Q: The target is 7,8-dihydroneopterin aldolase from the NPAAA clade, and the binder is a nanobody, numbered sequentially along its chain.

Target: MASSKSQCLGLGVFVILFSQVFSHTLAQAEATNPAEVEYSDKLILRGFTFYGFHGYAEEERKLGQKFLVDIDAWVDLKPAGKSGNTSDAVDYLKIYKVAKEVLEGPAFNILEHVVEKIATTVLTNHKKISAVRVKVVEPNVAIQDPIKYIGVEILRRRSDLLE

Starting design: QVQLQESGGGLVQAGGSLRLSCTTSGRTSSIAVVSWFRQAPGEEREFVGAILWSGGNTYYADSVKGRFTISRDNAKNTFYLQMNSLKTEDTAVYYCAAITVDATSDSPKDFYWGQGTQVTVSS

Predicted structure:
């Protein structure tokens, strides 16, 4: 009688534990979204100017152009505000550097990709940031009509990274 | 004001290499982009490539990609165009140009231009 106690117990216990762990993990992931609860304060980064070669038109990719970038980053500012310690604050210069690297990096065909790359990189790099708003505009659009700019603006939450 | 001066042009055989220099002076701290253009006789001026001042990222026209390399020295006053595997169709006057951060237009007419240097590729 090679009743493998570990085989029999392993199979039945494994099925039960797997089901319980799977259900428990999904419920906790769905029930806790601290990014949605915690963001009300924000960092404000406005008026960045970069040159880049992004654009759908071949002329835009060949001559380059100026881009203006604004970023809002939602993060709880209370810990840094109370302590006065830089270690409790998000370093907004690192957020600026993300925008710089994307805008001055490989060219993208559409601005939607530019803003998406900035937003997801900021969220990935800074766990304390619950949401980020990124706006990129082209102030010197090569269109004959009198317009001030064309641009895109997105809002991304930490929950958007899971999709 | 930014002044640019090209040098290093000349005669080279097909398959050979040549390095052009673009020396900048004046308000060089205002430079945002340095670009290389070329113009063959009877042709429109053609974009060759560019380097961003900030970070040093480079961009190339498809016709030169993989053969030409743009760089800048650590002193930041000189930019280079290294041209390898040259073809007779690379024969042109080569220009460097600069865009400054305070430019009001991205049109080539508003760039600062060098006087050009001749490159001739013989077969």
């Amino acid at each position: 009688m090679a009743s493998s106690k570990s085989q029999c117990l392993g199979l039945g216990v494994f099925v039960i534990l797997f089901s319980q762990v799977f259900s428990h993990t999904l419920a906790q992931a769905e029930a806790t979204n601290p990014a949605e609860v915690e963001y009300s304060d924000k960092l404000i980064l406005r008026g960045f100017t970069f040159y880049g070669f992004h654009g759908y038109a071949e002329e835009e990719r060949k001559l380059g152009q100026k881009f203006l970038v604004d970023i809002d980053a939602w993060v709880d500012l209370k810990p840094a505000g109370k302590s006065g310690n830089t270690s409790d604050a998000v370093d907004y210069l690192k957020i600026y550097k993300v925008a710089k690297e994307v805008l001055e990096g490989p060219a993208f065909n559409i601005l939607e990709h530019v803003v998406e790359k900035i937003a997801t990189t900021v969220l990935t790099n800074h766990k304390k940031i619950s949401a980020v708003r990124v706006k990129v505009v082209e102030p010197n659009v090569a269109i004959q009509d009198p317009i001030k700019y064309i641009g895109v603006e997105i809002l991304r939450r930490r929950s958007d990274l899971l999709e | 004001q930014v002044q640019l001066q090209e040098s290093g042009g000349g005669l080279v055989q097909a398959g050979g290499s040549l390095r052009l220099s673009c020396t900048t002076s004046g308000r060089t701290s205002s430079i945002a982009v340095v670009s290389w253009f070329r113009q063959a006789p009877g042709e429109e001026r053609e974009f060759v490539g560019a380097i961003l001042w900030s970070g040093g990222n480079t961009y190339y026209a498809d016709s030169v990609k993989g053969r030409f390399t743009i760089s800048r020295d650590n002193a930041k006053n000189t930019f280079y165009l290294q041209m390898n595997s040259l073809k007779t169709e690379d024969t042109a006057v080569y220009y460097c140009a600069a865009i400054t951060v305070d430019a009001t237009s991205d049109s080539p007419k508003d760039f600062y231009w060098g006087q050009g240097t001749q490159v001739t590729v013989s077969s």

How does this design sit on the target?

A: The predictions give it no reliable placement. All structures and binding changes here are computed, and none is confirmed by measurement. Each step is compared with the reference, meaning the best design so far.

Q: Is there any binding benefit from Y59W, in the binder's CDR2?

A: None; it's a predicted liability. Tryptophan enlarges the ring system and lacks tyrosine's hydroxyl, but neither design settles into a clear pose, so contacts can't explain the decline.

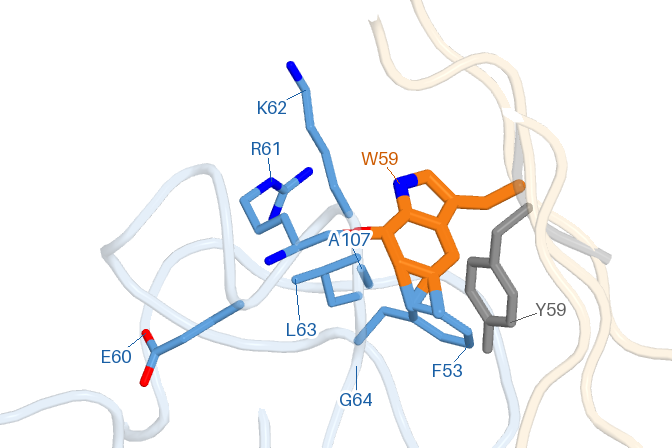
Y59W, with the old side chain gray, the new one orange and target residues, including F53, K62 and L63, blue. Only one of the repeated predictions is pictured each time, with dashes for its possible hydrogen bonds; the description keeps to bonds found in a majority of the models.

Q: How would V101W, in CDR3, change the interaction?

A: It would strengthen it, by prediction. The binder now has a defined pose, with W101 against target T49, F50, Y51 and K66. The broad indole probably covers these strand residues as a small valine cannot. This becomes the reference.

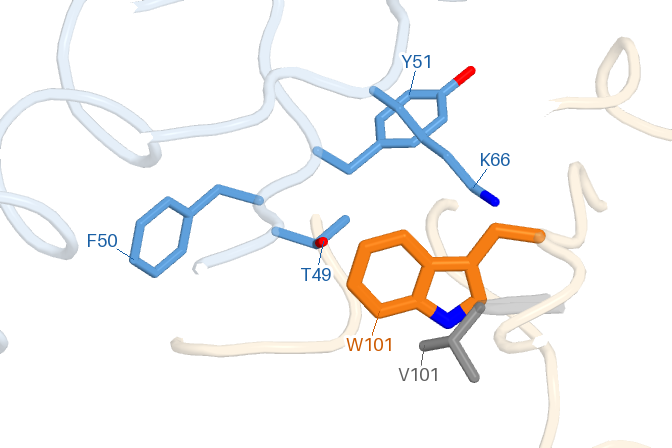
V101W beside target T49, F50, Y51 and K66.

Q: Describe the predicted consequence of Y59L/W101V.

A: Decline, and a large one. In the reference, binder Y59 rests on target F53 and hydrogen-bonds to the backbone of E104 and G105. Leucine's side chain can't make those bonds, valine gives up the indole's coverage, and the pose becomes uncertain. This step doesn't separate the two losses.

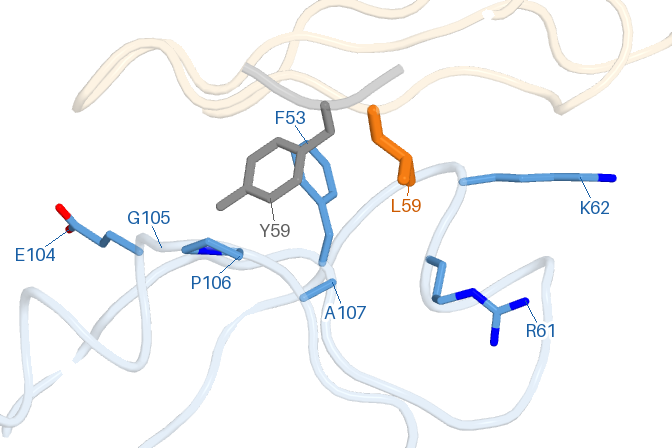
Y59L with target residues including F53, E104 and G105.

Q: Would W101A likely compromise the binder's hold?

A: Yes, a weaker hold is predicted. Alanine finds no lasting contact where tryptophan spans the target's strands. Other contacts shift, with binder F47 reaching target F53, but they apparently can't replace the ring.

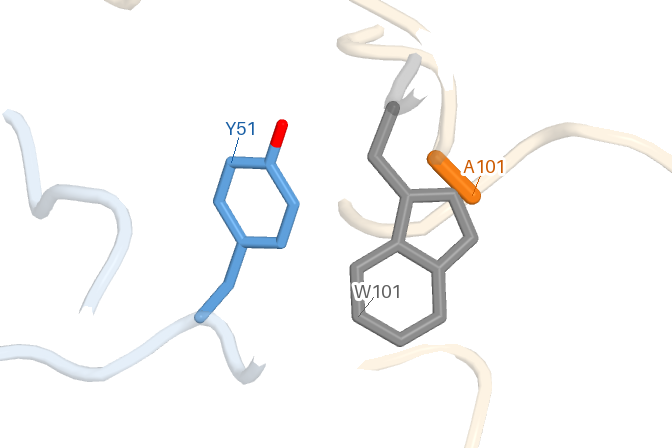
W101A near target Y51, with the old binder laid onto the new pose.

Q: Any benefit from S54Y/N57Y, in CDR2?

A: None; the pair is a major predicted liability. Binder S54 hydrogen-bonds to the target's helix residues K100 and E104, and binder N57 to the E104 backbone. With tyrosines there, no dependable pose emerges. The rings may crowd this polar patch, though either swap could be responsible.

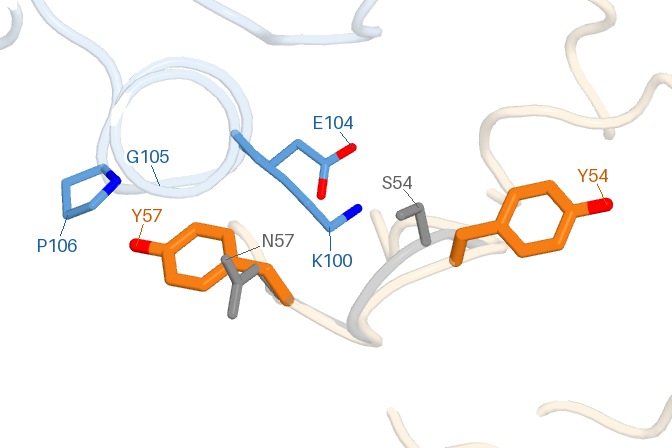
S54Y/N57Y laid onto the reference pose, near target K100, E104, G105 and P106.

Q: What would Y59A do to the interaction?

A: It is predicted to weaken it greatly. Alanine has neither a ring for target F53 nor a hydroxyl for the nearby backbone, and the binder loses its defined placement. That suggests the tyrosine is an anchor.

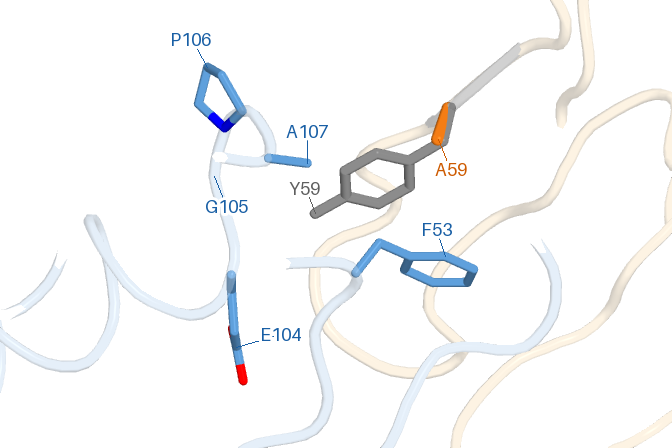
Y59A laid onto the reference pose, near target F53, E104 and G105.

Q: What is expected from I99Y, in CDR3?

A: Improvement. Isoleucine touches target Y51 and L63, while tyrosine lies against Y51 and K66. Its longer, flat side chain may fit better between an aromatic ring and lysine's carbon chain.

Neighbouring contacts move too, and may contribute. Binder F47 replaces L52 against target F53, binder W101 takes over from S105 in making a backbone hydrogen bond to target K66, and binder K109 loses its bond to target G64. The reference now carries I99Y/V101W.

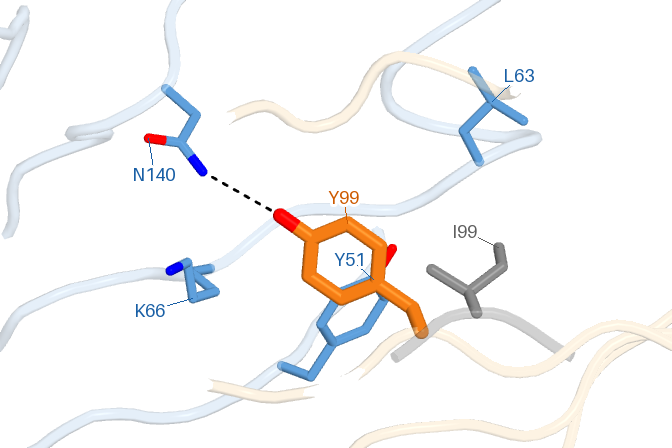
I99Y among target Y51, L63, K66 and N140.

Q: Would D106V/P108E, also in CDR3, compromise the hold?

A: Unlikely; the modelled hold tightens. Valine keeps aspartate's contacts with target Q65 and N140 and adds L63, while glutamate only grazes L63, where proline sits against it. A nonpolar valine plausibly suits that leucine, but neither swap is assessed alone. Both join the reference.

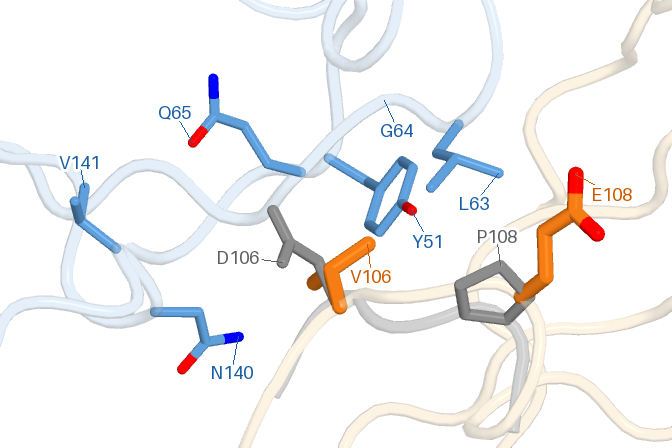
D106V/P108E with target residues including L63, Q65 and N140.

Q: Does Y99R bring any benefit?

A: No predicted benefit, and no harm. Arginine gives up target K66 but stays against Y51, adding hydrogen bonds to it and to the G64 backbone. Nearby, binder A103 bonds to target N140, and binder E108 replaces V106 on target L63. The gains and losses seem to balance, and the reference keeps Y99.

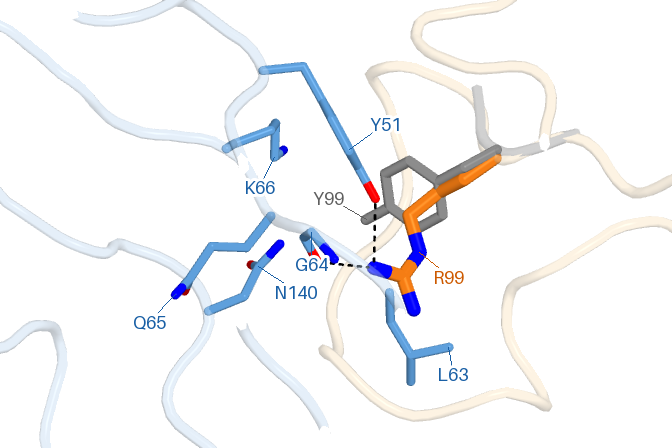
Y99R with target residues including Y51, G64 and K66.

Q: How would A32L, in CDR1, alter the interaction?

A: It would weaken it, according to the predictions. Alanine touches target Y51, and leucine reaches K66 as well, but binder W101 loses its packing against target F50, Y51 and K66. The larger side chain seems to compete with the tryptophan for the same surface.

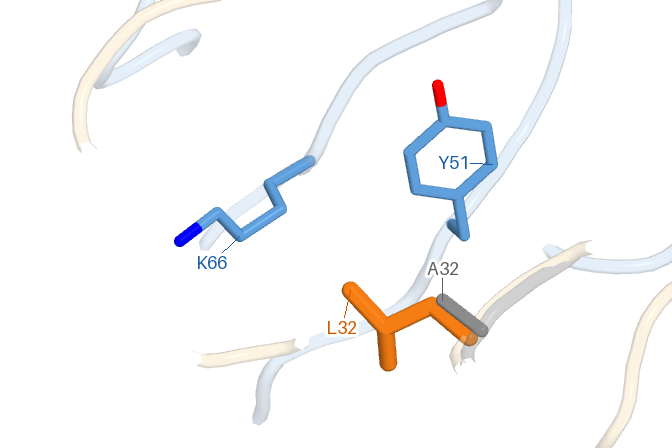
A32L beside target Y51 and K66.

Q: A verdict on the predicted effect of E108L?

A: None. Leucine settles against target L63, which glutamate hardly reaches. Although the pairing is chemically sensible, it brings no clear gain, and the contacts don't say why. Binder E108 stays.

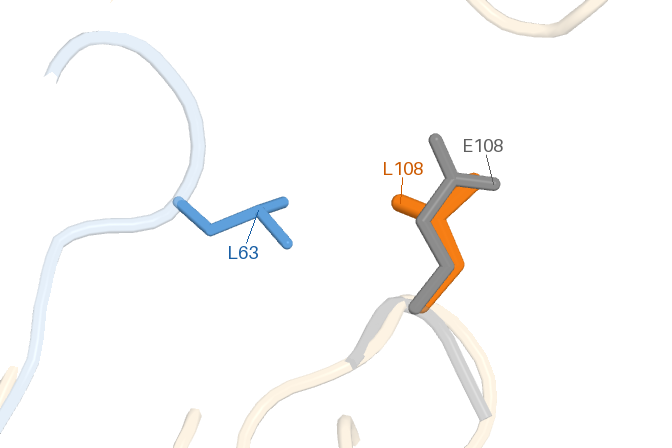
E108L beside target L63.

Q: Is A103S, in CDR3, likely to loosen the hold?

A: Unlikely; the computed hold stays about the same. This position hydrogen-bonds to target K66 through its backbone, which serine also does, so the added hydroxyl probably matters little. Binder V106 slips off target L63 without evident cost. The reference is unchanged.

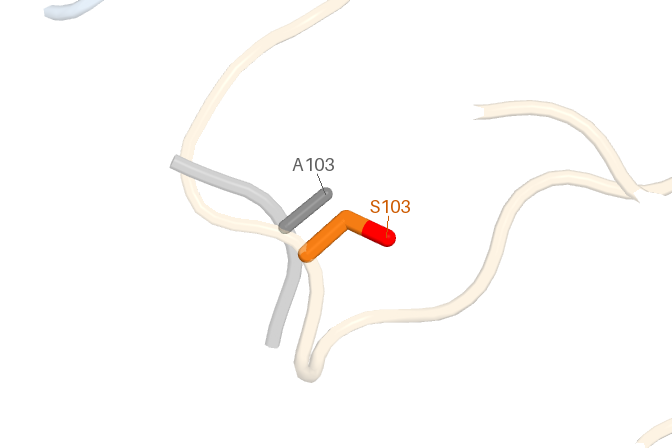
A103S, with no target residue close enough to be drawn.

Q: Any binding benefit from Y99E?

A: None. It's expected to be a liability. Glutamate keeps target Y51 but loses K66, forming no salt bridge despite their opposite charges. Arginine also loses K66, but gains hydrogen bonds, so glutamate may suffer because it offers nothing in exchange.

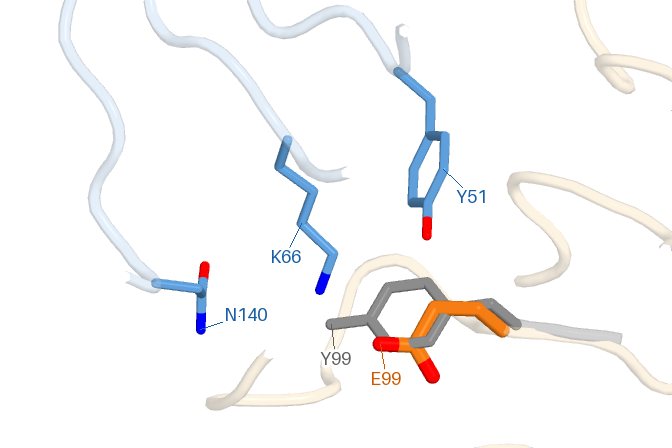
Y99E near target Y51, K66 and N140.

Q: How would L52T/W101P, in CDR2 and CDR3, change the interaction?

A: It would sharply weaken predicted binding. Binder L52 lies against target Y51 and E104, and binder W101 covers the strands while bonding to target K66 through its backbone. The variant can't be placed reliably. Threonine offers less nonpolar surface, and proline removes the indole and constrains the backbone, so both may contribute.

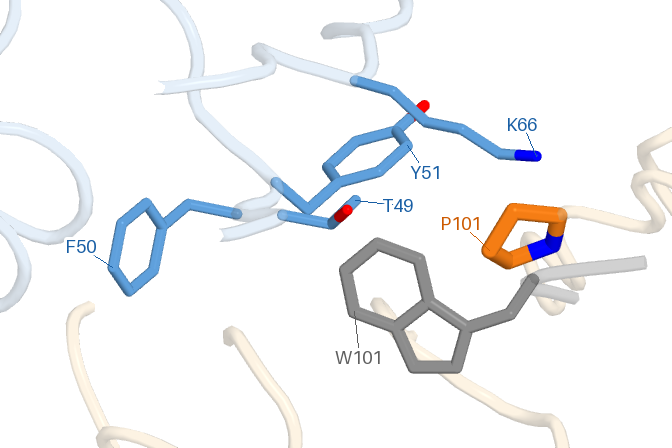
W101P laid onto the reference pose, near target T49, F50, Y51 and K66.

Q: Sum up the computed effect of S54R.

A: None. Serine's hydrogen bonds to target K100 and E104 give way to a salt bridge with E104 and a bond to the T49 backbone. Binder E108 also gains a salt bridge with target K62. One polar arrangement apparently substitutes for another, and the reference retains S54.

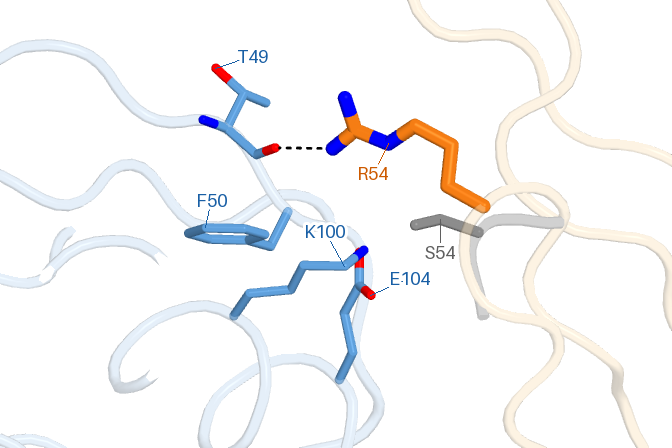
S54R among target T49, F50, K100 and E104.

Q: Would Y59L on its own compromise the hold?

A: Yes, severely, in the predictions. Leucine still touches target F53 but loses the packing against G105 and the hydrogen bonds to the backbone of E104 and G105. Nonpolar contact with F53 appears insufficient here.

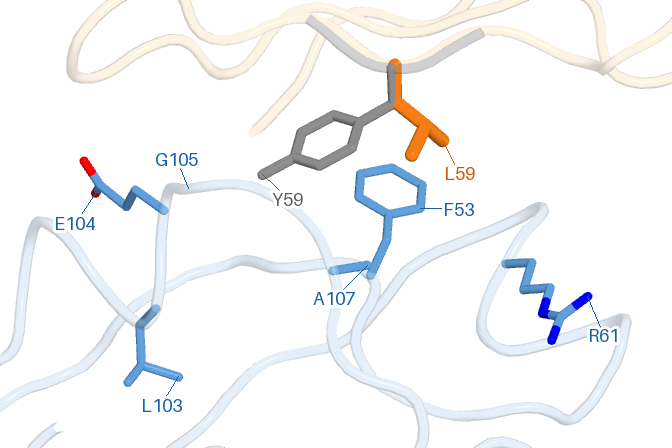
Y59L with target residues including F53, E104 and G105.

Q: Is anything gained from A50V, in CDR2?

A: Nothing; it's a serious predicted liability. Alanine sits against target F53, and with valine the binder has no convincing pose. The space probably fits a methyl group but not a branched side chain.

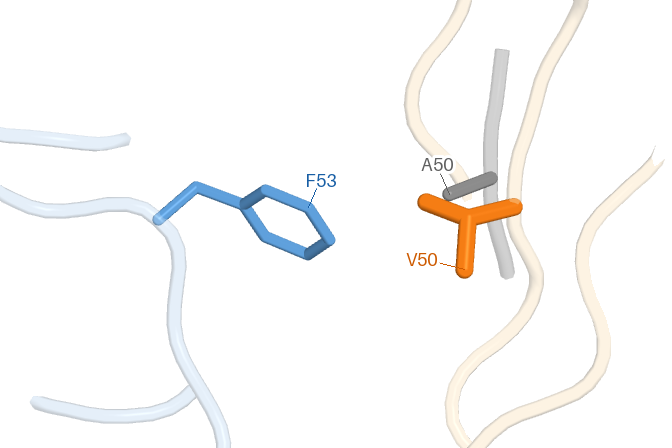
A50V beside target F53.

Q: How would Y59Q/T104V, in CDR2 and CDR3, affect the interaction?

A: It is expected to weaken it greatly. Glutamine keeps target F53 but, although polar, doesn't reproduce tyrosine's bonds to the E104 and G105 backbone. Binder T104 only brushes target N140, and valine makes no consistent contact. The other swaps at position 59 make Y59Q the likelier cause, though it isn't isolated.

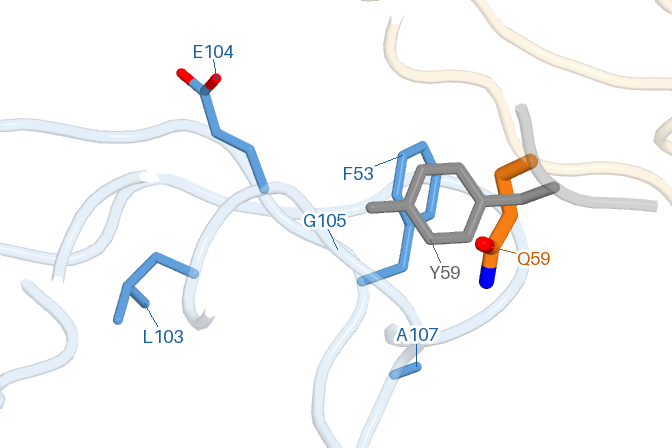
Y59Q with target residues including F53, E104 and G105.

Q: Which design comes out best overall?

A: The one carrying I99Y/V101W/D106V/P108E. It is predicted to bind far better than the start, with a confidently modelled interface.

Its sequence: QVQLQESGGGLVQAGGSLRLSCTTSGRTSSIAVVSWFRQAPGEEREFVGAILWSGGNTYYADSVKGRFTISRDNAKNTFYLQMNSLKTEDTAVYYCAAYTWDATSVSEKDFYWGQGTQVTVSS

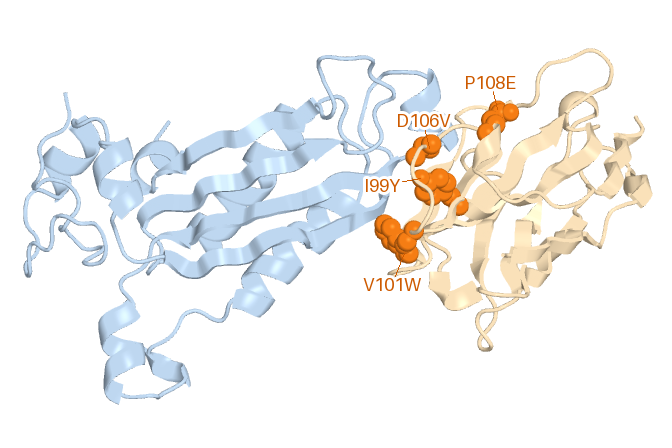
The whole complex, with the target pale blue, the binder pale orange and the I99Y/V101W/D106V/P108E side chains as orange spheres.

Q: What does this target want from a binder?

A: The predictions favor two aromatic anchors on the binder. W101 covers the target's strands at T49, F50, Y51 and K66, while Y59 rests on target F53 and hydrogen-bonds to the backbone of E104 and G105.

Around them, binder position 99 does best with a long side chain against target Y51, either tyrosine or arginine. Position 54 accepts serine or arginine as a polar partner for target E104. Binder V106 and E108 are favored as a pair near target L63, though leucine serves about as well at 108, as does serine at 103.

The predictions argue against shrinking W101, replacing Y59, putting glutamate at 99 or putting tyrosines at both 54 and 57. They also favor keeping binder A32 and A50 small, where extra bulk seems to crowd the fit around target Y51 and F53.